# A nanobody against a mycobacterial invasion-associated protein

An arginine sits in a helix near the start of the target chain, offering a positive charge and several hydrogen-bond donors to an approaching binder. The target is an invasion-associated protein from Mycobacteriaceae, possibly just one domain of it, and the binder is a nanobody. Every structure and outcome here is computed rather than measured.

Target sequence: MIRRAGSQMGVPYSWGGGSLQGPSKGVDSGANTVGFDCSGLVRYAFAGVGVLIPRFSGDQYNAGRHVPPAEAKRGDLIFYGPGGGQHVTLYLGNGQMLEASGSAGKVTVSPVRKAGMTPFVTRIIEY

Starting nanobody: QVQLQESGGGLVQPGGSLRLSCSASGSIDGKFILGWYRQALGKQRELVANIASDGVANYIDSVKGRFTISRDNAKNMVYLQMNSLKPEDTAVYFCNALDFSDDDDDPVIDYWGQGTQVTVSS

Predicted complex (target, then binder):
Amino acid sequence: MIRRAGSQMGVPYSWGGGSLQGPSKGVDSGANTVGFDCSGLVRYAFAGVGVLIPRFSGDQYNAGRHVPPAEAKRGDLIFYGPGGGQHVTLYLGNGQMLEASGSAGKVTVSPVRKAGMTPFVTRIIEY
Amino acid sequence: QVQLQESGGGLVQPGGSLRLSCSASGSIDGKFILGWYRQALGKQRELVANIASDGVANYIDSVKGRFTISRDNAKNMVYLQMNSLKPEDTAVYFCNALDFSDDDDDPVIDYWGQGTQVTVSS
């Protein structure tokens, strides 16, 4: 799952982009860009291990077990904004996360940002 | 399979500079995220900077403008240039490599160096 998402580093950010099979054309501002938005990337990642999660980040926030950030493990989902509705990333452990970043314009690995983080991370797969 | 070794640590006065080096043995071809972490006495290890295979670097706020991470793929080296050092930068600095090069179902693995001490003291 994580290696599948990591293989997409450098792929453009695209609003509404991302299918279960890979980058895709988005909608509106993303209509001419093949890529991923934040929730599309993580949904693509989990599809690789046969797990289907919701398309939108706010629904993804509630699609697994809520875990305190201090107990976050590699593979947990990190959310931002009220109810997780603004952004989602994939935790890589050791303070790093993989994200389709609108500000970076692409899929990249970033330091975990604490500002705006929801009270919990979401664990989809128990291990 | 990848072994990392840090060098370049030492004692330096506030405002001084050091350049840390990390050499990798074995292959780091493909998609690696290379990074520097630090651990001050009594604290948890924290990310300082990372750099992707395409050269994109990220920094924590406390070191932006003072530290520069770089990589030399031909030499299998990653560097941390540390300028305007402060006493709060005192820590053991660790090199890290996160390997995304393999497409199979194997778990993602970090590789760590043994660490090099940086001490900023008057």
């Amino acid at each position: 799952m994580i290696r599948r998402a990591g293989s997409q580093m450098g792929v453009p950010y695209s609003w509404g982009g991302g299918s279960l099979q890979g980058p895709s054309k988005g909608v509106d501002s993303g209509a001419n860009t093949v890529g991923f938005d934040c929730s599309g990337l993580v949904r693509y990642a989990f599809a690789g291990v046969g797990v289907l999660i919701p398309r939108f980040s706010g629904d993804q926030y509630n699609a697994g077990r809520h875990v305190p950030p201090a107990e976050a493990k590699r593979g947990d989902l990190i959310f931002y904004g009220p109810g997780g509705g603004q952004h989602v990333t994939l935790y890589l452990g050791n303070g790093q996360m993989l994200e389709a970043s609108g500000s970076a314009g692409k899929v990249t690995v970033s330091p975990v940002r604490k500002a705006g983080m929801t009270p919990f991370v979401t664990r989809i797969i128990e291990y | 399979q990848v072994q990392l070794q840090e060098s370049g640590g030492g004692l330096v006065q506030p405002g001084g500079s050091l350049r840390l080096s990390c050499s990798a043995s074995g292959s780091i071809d493909g998609k690696f995220i290379l990074g520097w972490y630090r651990q001050a006495l009594g604290k948890q290890r924290e990310l300082v900077a990372n750099i992707a295979s395409d050269g994109v670097a990220n920094y924590i706020d406390s070191v932006k403008g003072r530290f520069t991470i770089s990589r030399d793929n031909a030499k299998n080296m990653v560097y941390l240039q540390m300028n305007s050092l402060k006493p709060e930068d005192t820590a053991v600095y660790f090199c890290n490599a996160l390997d995304f090069s393999d497409d199979d179902d194997d778990p993602v693995i970090d590789y760590w160096g043994q660490g090099t001490q940086v001490t900023v003291s008057s």

Numbering runs sequentially along each chain and follows no antibody scheme. The nanobody's CDR3 loop lies against the target's Arg3 and Arg74, while CDR1, CDR2 and part of the framework cover neighboring surface. A script picks the substitutions, and each trial is compared with the baseline, the best design so far.

Trial 1. Binding after L98Y and P107R, both in CDR3, is predicted to be weaker. In the baseline, the binder's Leu98 rests against the target's Leu92, and its Pro107 makes a backbone hydrogen bond to the target's Arg3. The variant has no reliable modelled placement. Tyrosine may crowd the leucine pair, or the new arginine may repel Arg3. Neither substitution is kept.

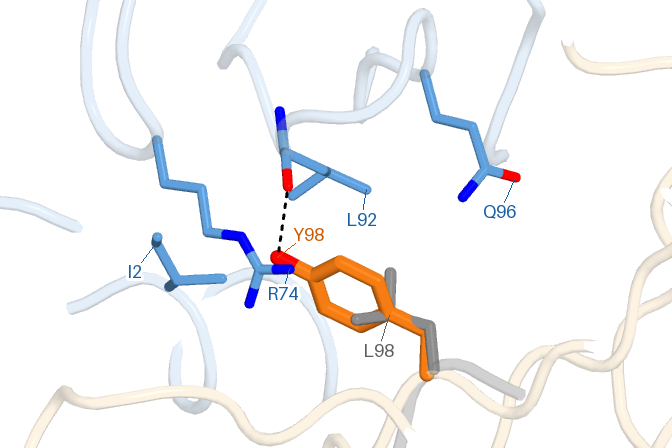
L98Y near the target's Arg74, Leu92 and Gln96, with the old side chain in gray, the new one in orange and target residues in blue. Each close-up shows one of several predicted models, with close polar atoms joined by dashes; the text goes by what most predictions agree on, which may be fewer bonds.

Trial 2. The D104E and P107Q variant's predicted affinity is about unchanged. In CDR3, Asp104 only grazes the target's Arg3, and Glu104 finds no lasting partner. Gln107 retains the backbone hydrogen bond to Arg3, which evidently does not require proline. The binder's Asp99, Asp106 and Val108 lose their Arg3 contacts at little apparent cost. The baseline stays.

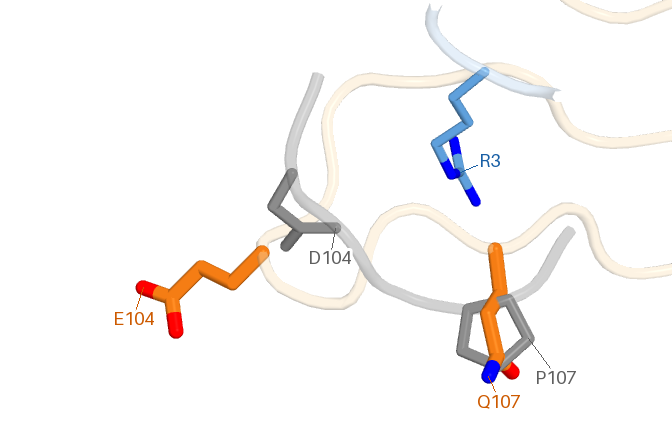
D104E and P107Q beside the target's Arg3.

Trial 3. With D54W, N58E and S101Y in place, the binder is expected to bind much more weakly. In the baseline's CDR2, Asp54 forms a salt bridge with the target's Lys106, while Asn58 hydrogen-bonds to the backbone of the target's Val109 and touches Pro111. Ser101, in CDR3, merely brushes the target's Arg3. Tryptophan cannot replace the charge pair, a plausible cost, but the variant's position is too uncertain to check. All three are dropped.

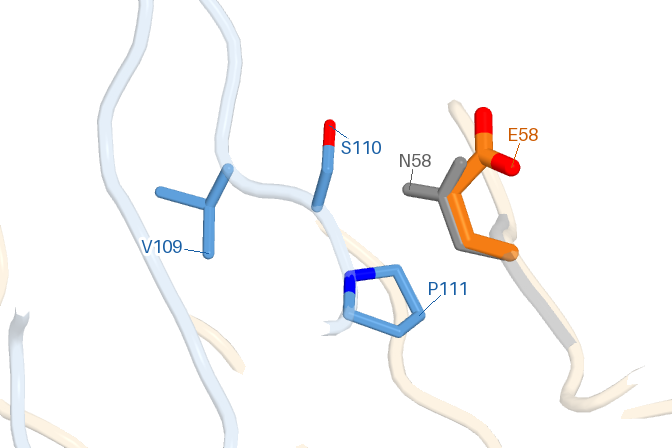
N58E, overlaid on the earlier pose, near the target's Val109, Ser110 and Pro111.

Trial 4. With D54Y, L98I and D102R, the modelled association seems to deteriorate sharply, and no dependable pose emerges. The binder again gives up the acid facing the target's Lys106. Isoleucine changes the shape presented to the target's Leu92, and arginine puts a positive charge where the backbone of the binder's Asp102 bonds to the target's Arg3. Any of these could contribute, and none is kept.

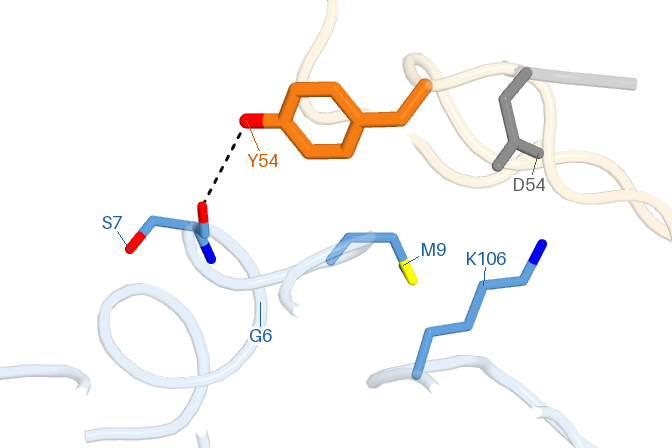
D54Y with the target's Ser7, Met9 and Lys106.

Trial 5. Binding after D99Y, D102W and D110Q is predicted to be far weaker. The binder's Asp99 and Asp102 hold the target's Arg3 through their backbones, while Asp110 forms a salt bridge with the target's Arg74 and a hydrogen bond with Asn94. Removing three acids from a loop facing two arginines probably spoils the charge match, though the variant cannot be placed with confidence. The baseline stands.

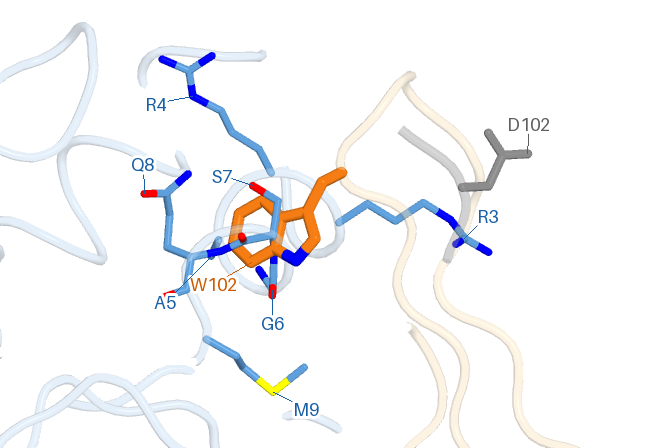
D102W, overlaid on the earlier pose, near the target's Arg3, Gly6 and Ser7.

Trial 6. The I33L, N58R and I109L variant's computed affinity falls steeply. The binder's Ile33, in CDR1, nestles against the target's Met9 and Val109, and its Ile109 lightly touches both of the target's interface arginines. Leucine preserves hydrophobicity but branches differently, and arginine is much longer than the Asn58 that fits beside the target's Pro111. With no trustworthy pose, the cause remains open. The set is discarded.

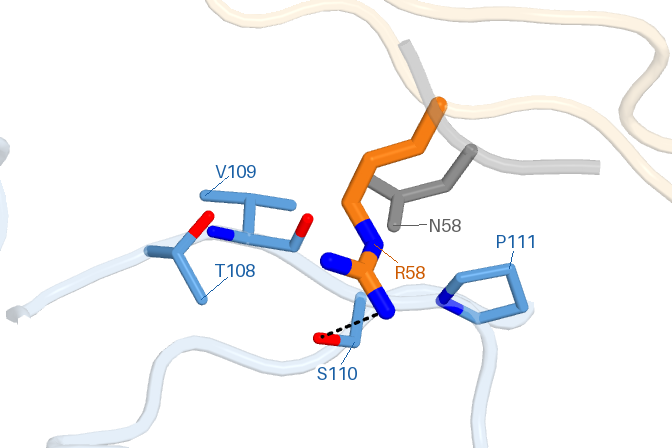
N58R beside the target's Thr108, Val109 and Pro111.

Trial 7. With N50S and P107I in place, the binder is expected to bind far less well, and its placement becomes uncertain. Asn50, in CDR2, hydrogen-bonds to the target's Gln96, and the shorter serine may not reach. The binder's position 107 accepted glutamine in trial 2, although a branched isoleucine could affect the loop differently. Neither change goes forward.

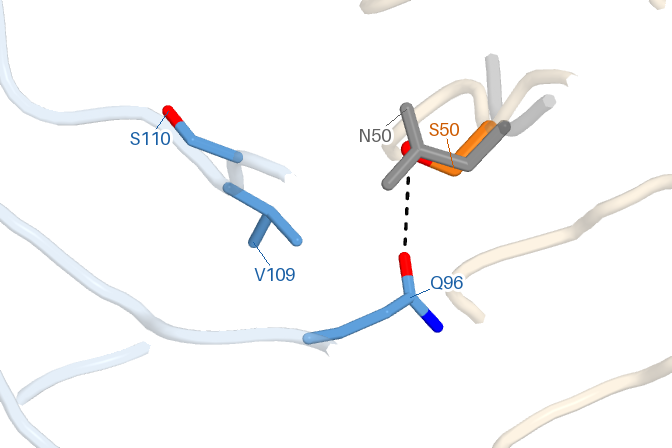
N50S near the target's Gln96, Val109 and Ser110.

Trial 8. With K31L, V56I and D110Q, the predicted association seems to weaken greatly. Lys31, in CDR1, lies against the target's Ser7 and hydrogen-bonds to its backbone, which a leucine side chain cannot do. Val56, in CDR2, only skims the target's Lys106 and Thr108. Glutamine at the binder's position 110 again removes the charge paired with the target's Arg74. No convincing pose results, and the baseline remains.

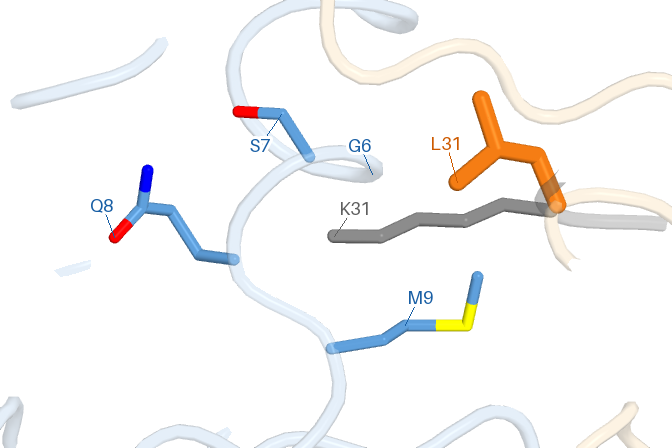
K31L, overlaid on the earlier pose, near the target's Gly6, Ser7 and Met9.

Trial 9. Binding after A52E and F100L is predicted to be stronger. Ala52, in CDR2, has no consistent target contact, whereas Glu52 reaches the target's Met9 and Thr108 and hydrogen-bonds to Thr108 and the Val109 backbone. In CDR3, Phe100 covers the target's Gly6, Met9 and Leu92, but the smaller Leu100 sits firmly against Gly6 alone. The binder's Asp99 also gains a salt bridge with the target's Arg3. Filling space at position 52 may help, though the two substitutions are not separated. Both enter the baseline.

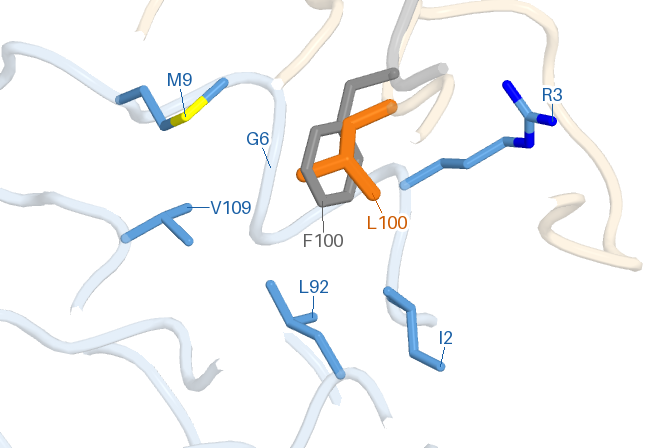
F100L among the target's Gly6, Met9 and Leu92.

Trial 10. The I33R, N50Y and D99Y variant's predicted affinity drops heavily, leaving no credible pose. Arginine brings a charge to the binder's hydrophobic contact with the target's Met9 and Val109. One tyrosine replaces the compact partner of the target's Gln96, and the other removes the newly gained salt bridge to Arg3. Each is a plausible liability, and all are set aside.

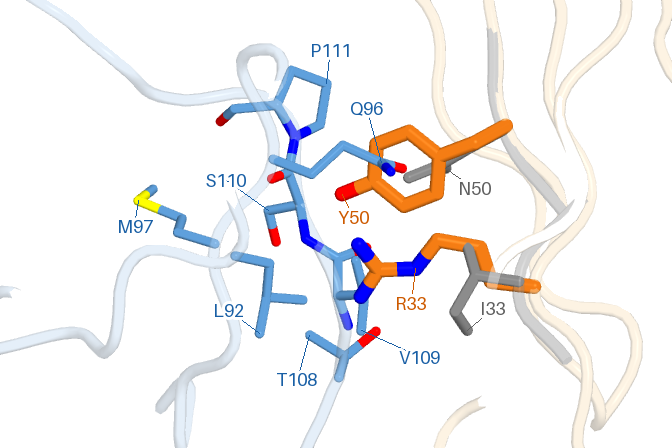
I33R and N50Y, overlaid on the earlier pose, near the target's Gln96, Thr108 and Val109.

Trial 11. With D105A and I109V in place, the binder is expected to bind about as well as before. In CDR3, Asp105 has no regular partner, and Ala105 just brushes the target's Arg3. The binder's Ile109 grazes the target's Arg3 and Arg74, while valine grazes only Arg74. Both positions appear peripheral, so not every acid in this loop seems necessary. The baseline is unchanged.

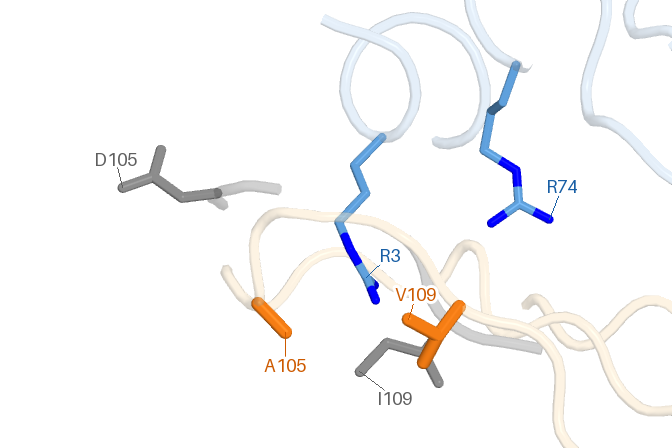
D105A and I109V near the target's Arg3 and Arg74, with the earlier binder overlaid on the new pose.

Trial 12. With K31N, E52L and D106E, the modelled association seems to improve. The binder's Lys31 by now only skims the target's Gly6, Ser7 and Met9, whereas Asn31 hydrogen-bonds to the Gly6 backbone. Leu52 gives up glutamate's hydrogen bonds and settles against the target's Met9 and Val109, a natural hydrophobic match. In CDR3, Glu106 makes a backbone hydrogen bond to the target's Arg3, where Asp106 only brushed Met1 and Ile2. The credit cannot be divided, and all three join the baseline.

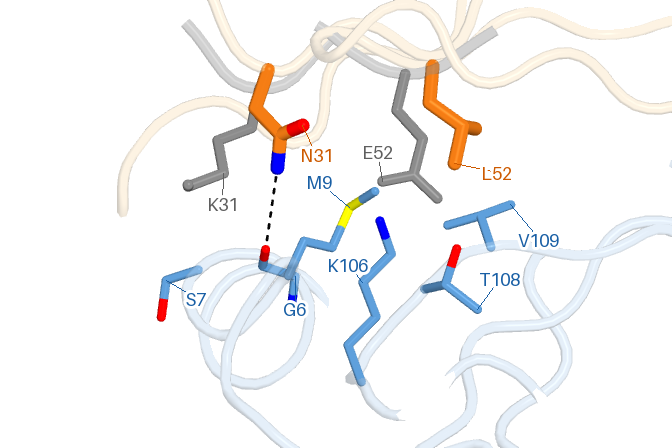
E52L and K31N with the target's Gly6, Met9, Thr108 and Val109.

Trial 13. Binding after D99E, I109V and D110Q is predicted to be much weaker, with no reliable placement. The binder's Ile109 hardly contacts the target, and valine was tolerated there in trial 11. Suspicion therefore falls on lengthening its Asp99, whose backbone bonds to the target's Arg3, or neutralizing its Asp110, which holds the target's Arg74 and Asn94. None is retained.

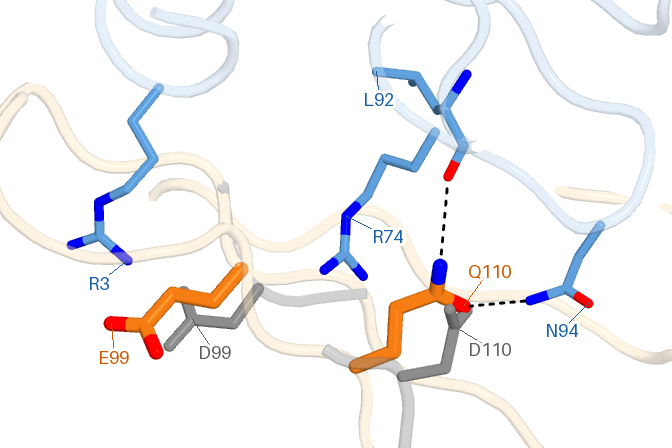
D110Q and D99E near the target's Arg3, Arg74 and Asn94.

Trial 14. The N31D and L100F variant's computed affinity decreases. The binder's Asp31 loses asparagine's hydrogen bond to the target's Gly6 backbone, perhaps because it lacks an amide donor. Phe100 presses against the target's Ile2, Gly6 and Leu92, in an area that Leu100 now touches only lightly. Elsewhere, the binder's Asp102 gains a backbone bond to the target's Arg3, but its Ile33 loses contact with the target's Met9. The ring's added contact does not rescue the pair, and the baseline holds.

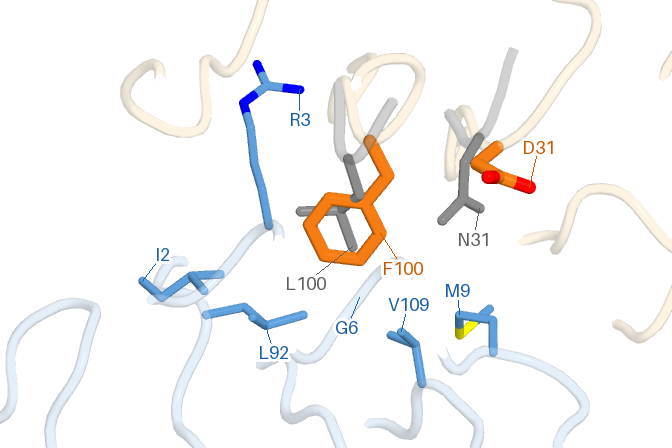
L100F and N31D near the target's Ile2, Gly6, Met9 and Leu92.

Trial 15. With N31L, E106D and D110T in place, the binder is expected to bind far more weakly, and its pose is unresolved. Leucine cannot make Asn31's side-chain bond to the target's Gly6. Aspartate shortens the binder residue whose backbone meets the target's Arg3, and threonine removes the charge facing Arg74. Lost polar pairings are a likely explanation, and all three changes are dropped.

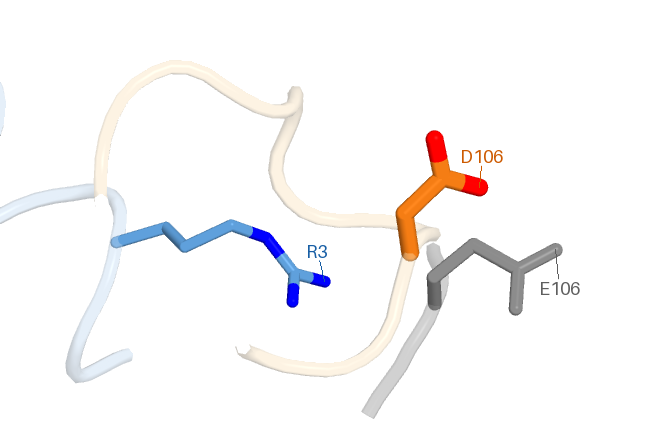
E106D beside the target's Arg3.

The best design overall comes from trial 12 and carries K31N, A52L, F100L and D106E. It has a confidently modelled interface and is predicted to bind far better than the starting nanobody.

Final nanobody: QVQLQESGGGLVQPGGSLRLSCSASGSIDGNFILGWYRQALGKQRELVANILSDGVANYIDSVKGRFTISRDNAKNMVYLQMNSLKPEDTAVYFCNALDLSDDDDEPVIDYWGQGTQVTVSS

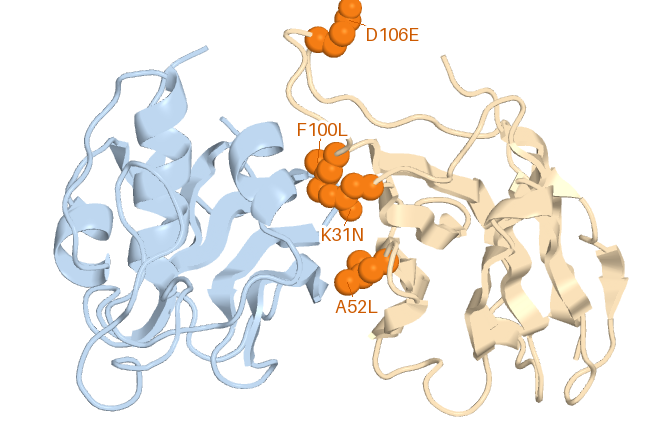
The final complex, with the target in pale blue, the binder in pale orange and side chains that differ from the start as orange spheres.

For this target, the predictions favor acids facing its basic residues: the binder's Asp110 against Arg74 and Asn94, and its Asp54 against Lys106. Every variant replacing either acid fares far worse, although none changes it alone. The target's Arg3 is held by backbone bonds from the binder's Asp99, Ser101 and Glu106, and by packing from its Val108, so loop shape probably matters alongside charge.

The favored hydrophobic side chains are aliphatic: the binder's Ile33 and Leu52 against the target's Met9 and Val109, Leu98 against Leu92, and a lightly engaged Leu100. Compact amides suit the polar contacts, with the binder's Asn31 bonding to the target's Gly6 and Asn50 to Gln96. The binder's Asn58 and framework Leu47 cover the target's Pro111, while framework Tyr37 and Trp112 meet its Asn94, though these framework residues go untested.

The binder's positions 104, 105 and 109 appear to have some freedom. The predictions argue against adding arginines near the target's Arg3, neutralizing the salt-bridging acids, or swapping compact interface residues for bulky aromatics.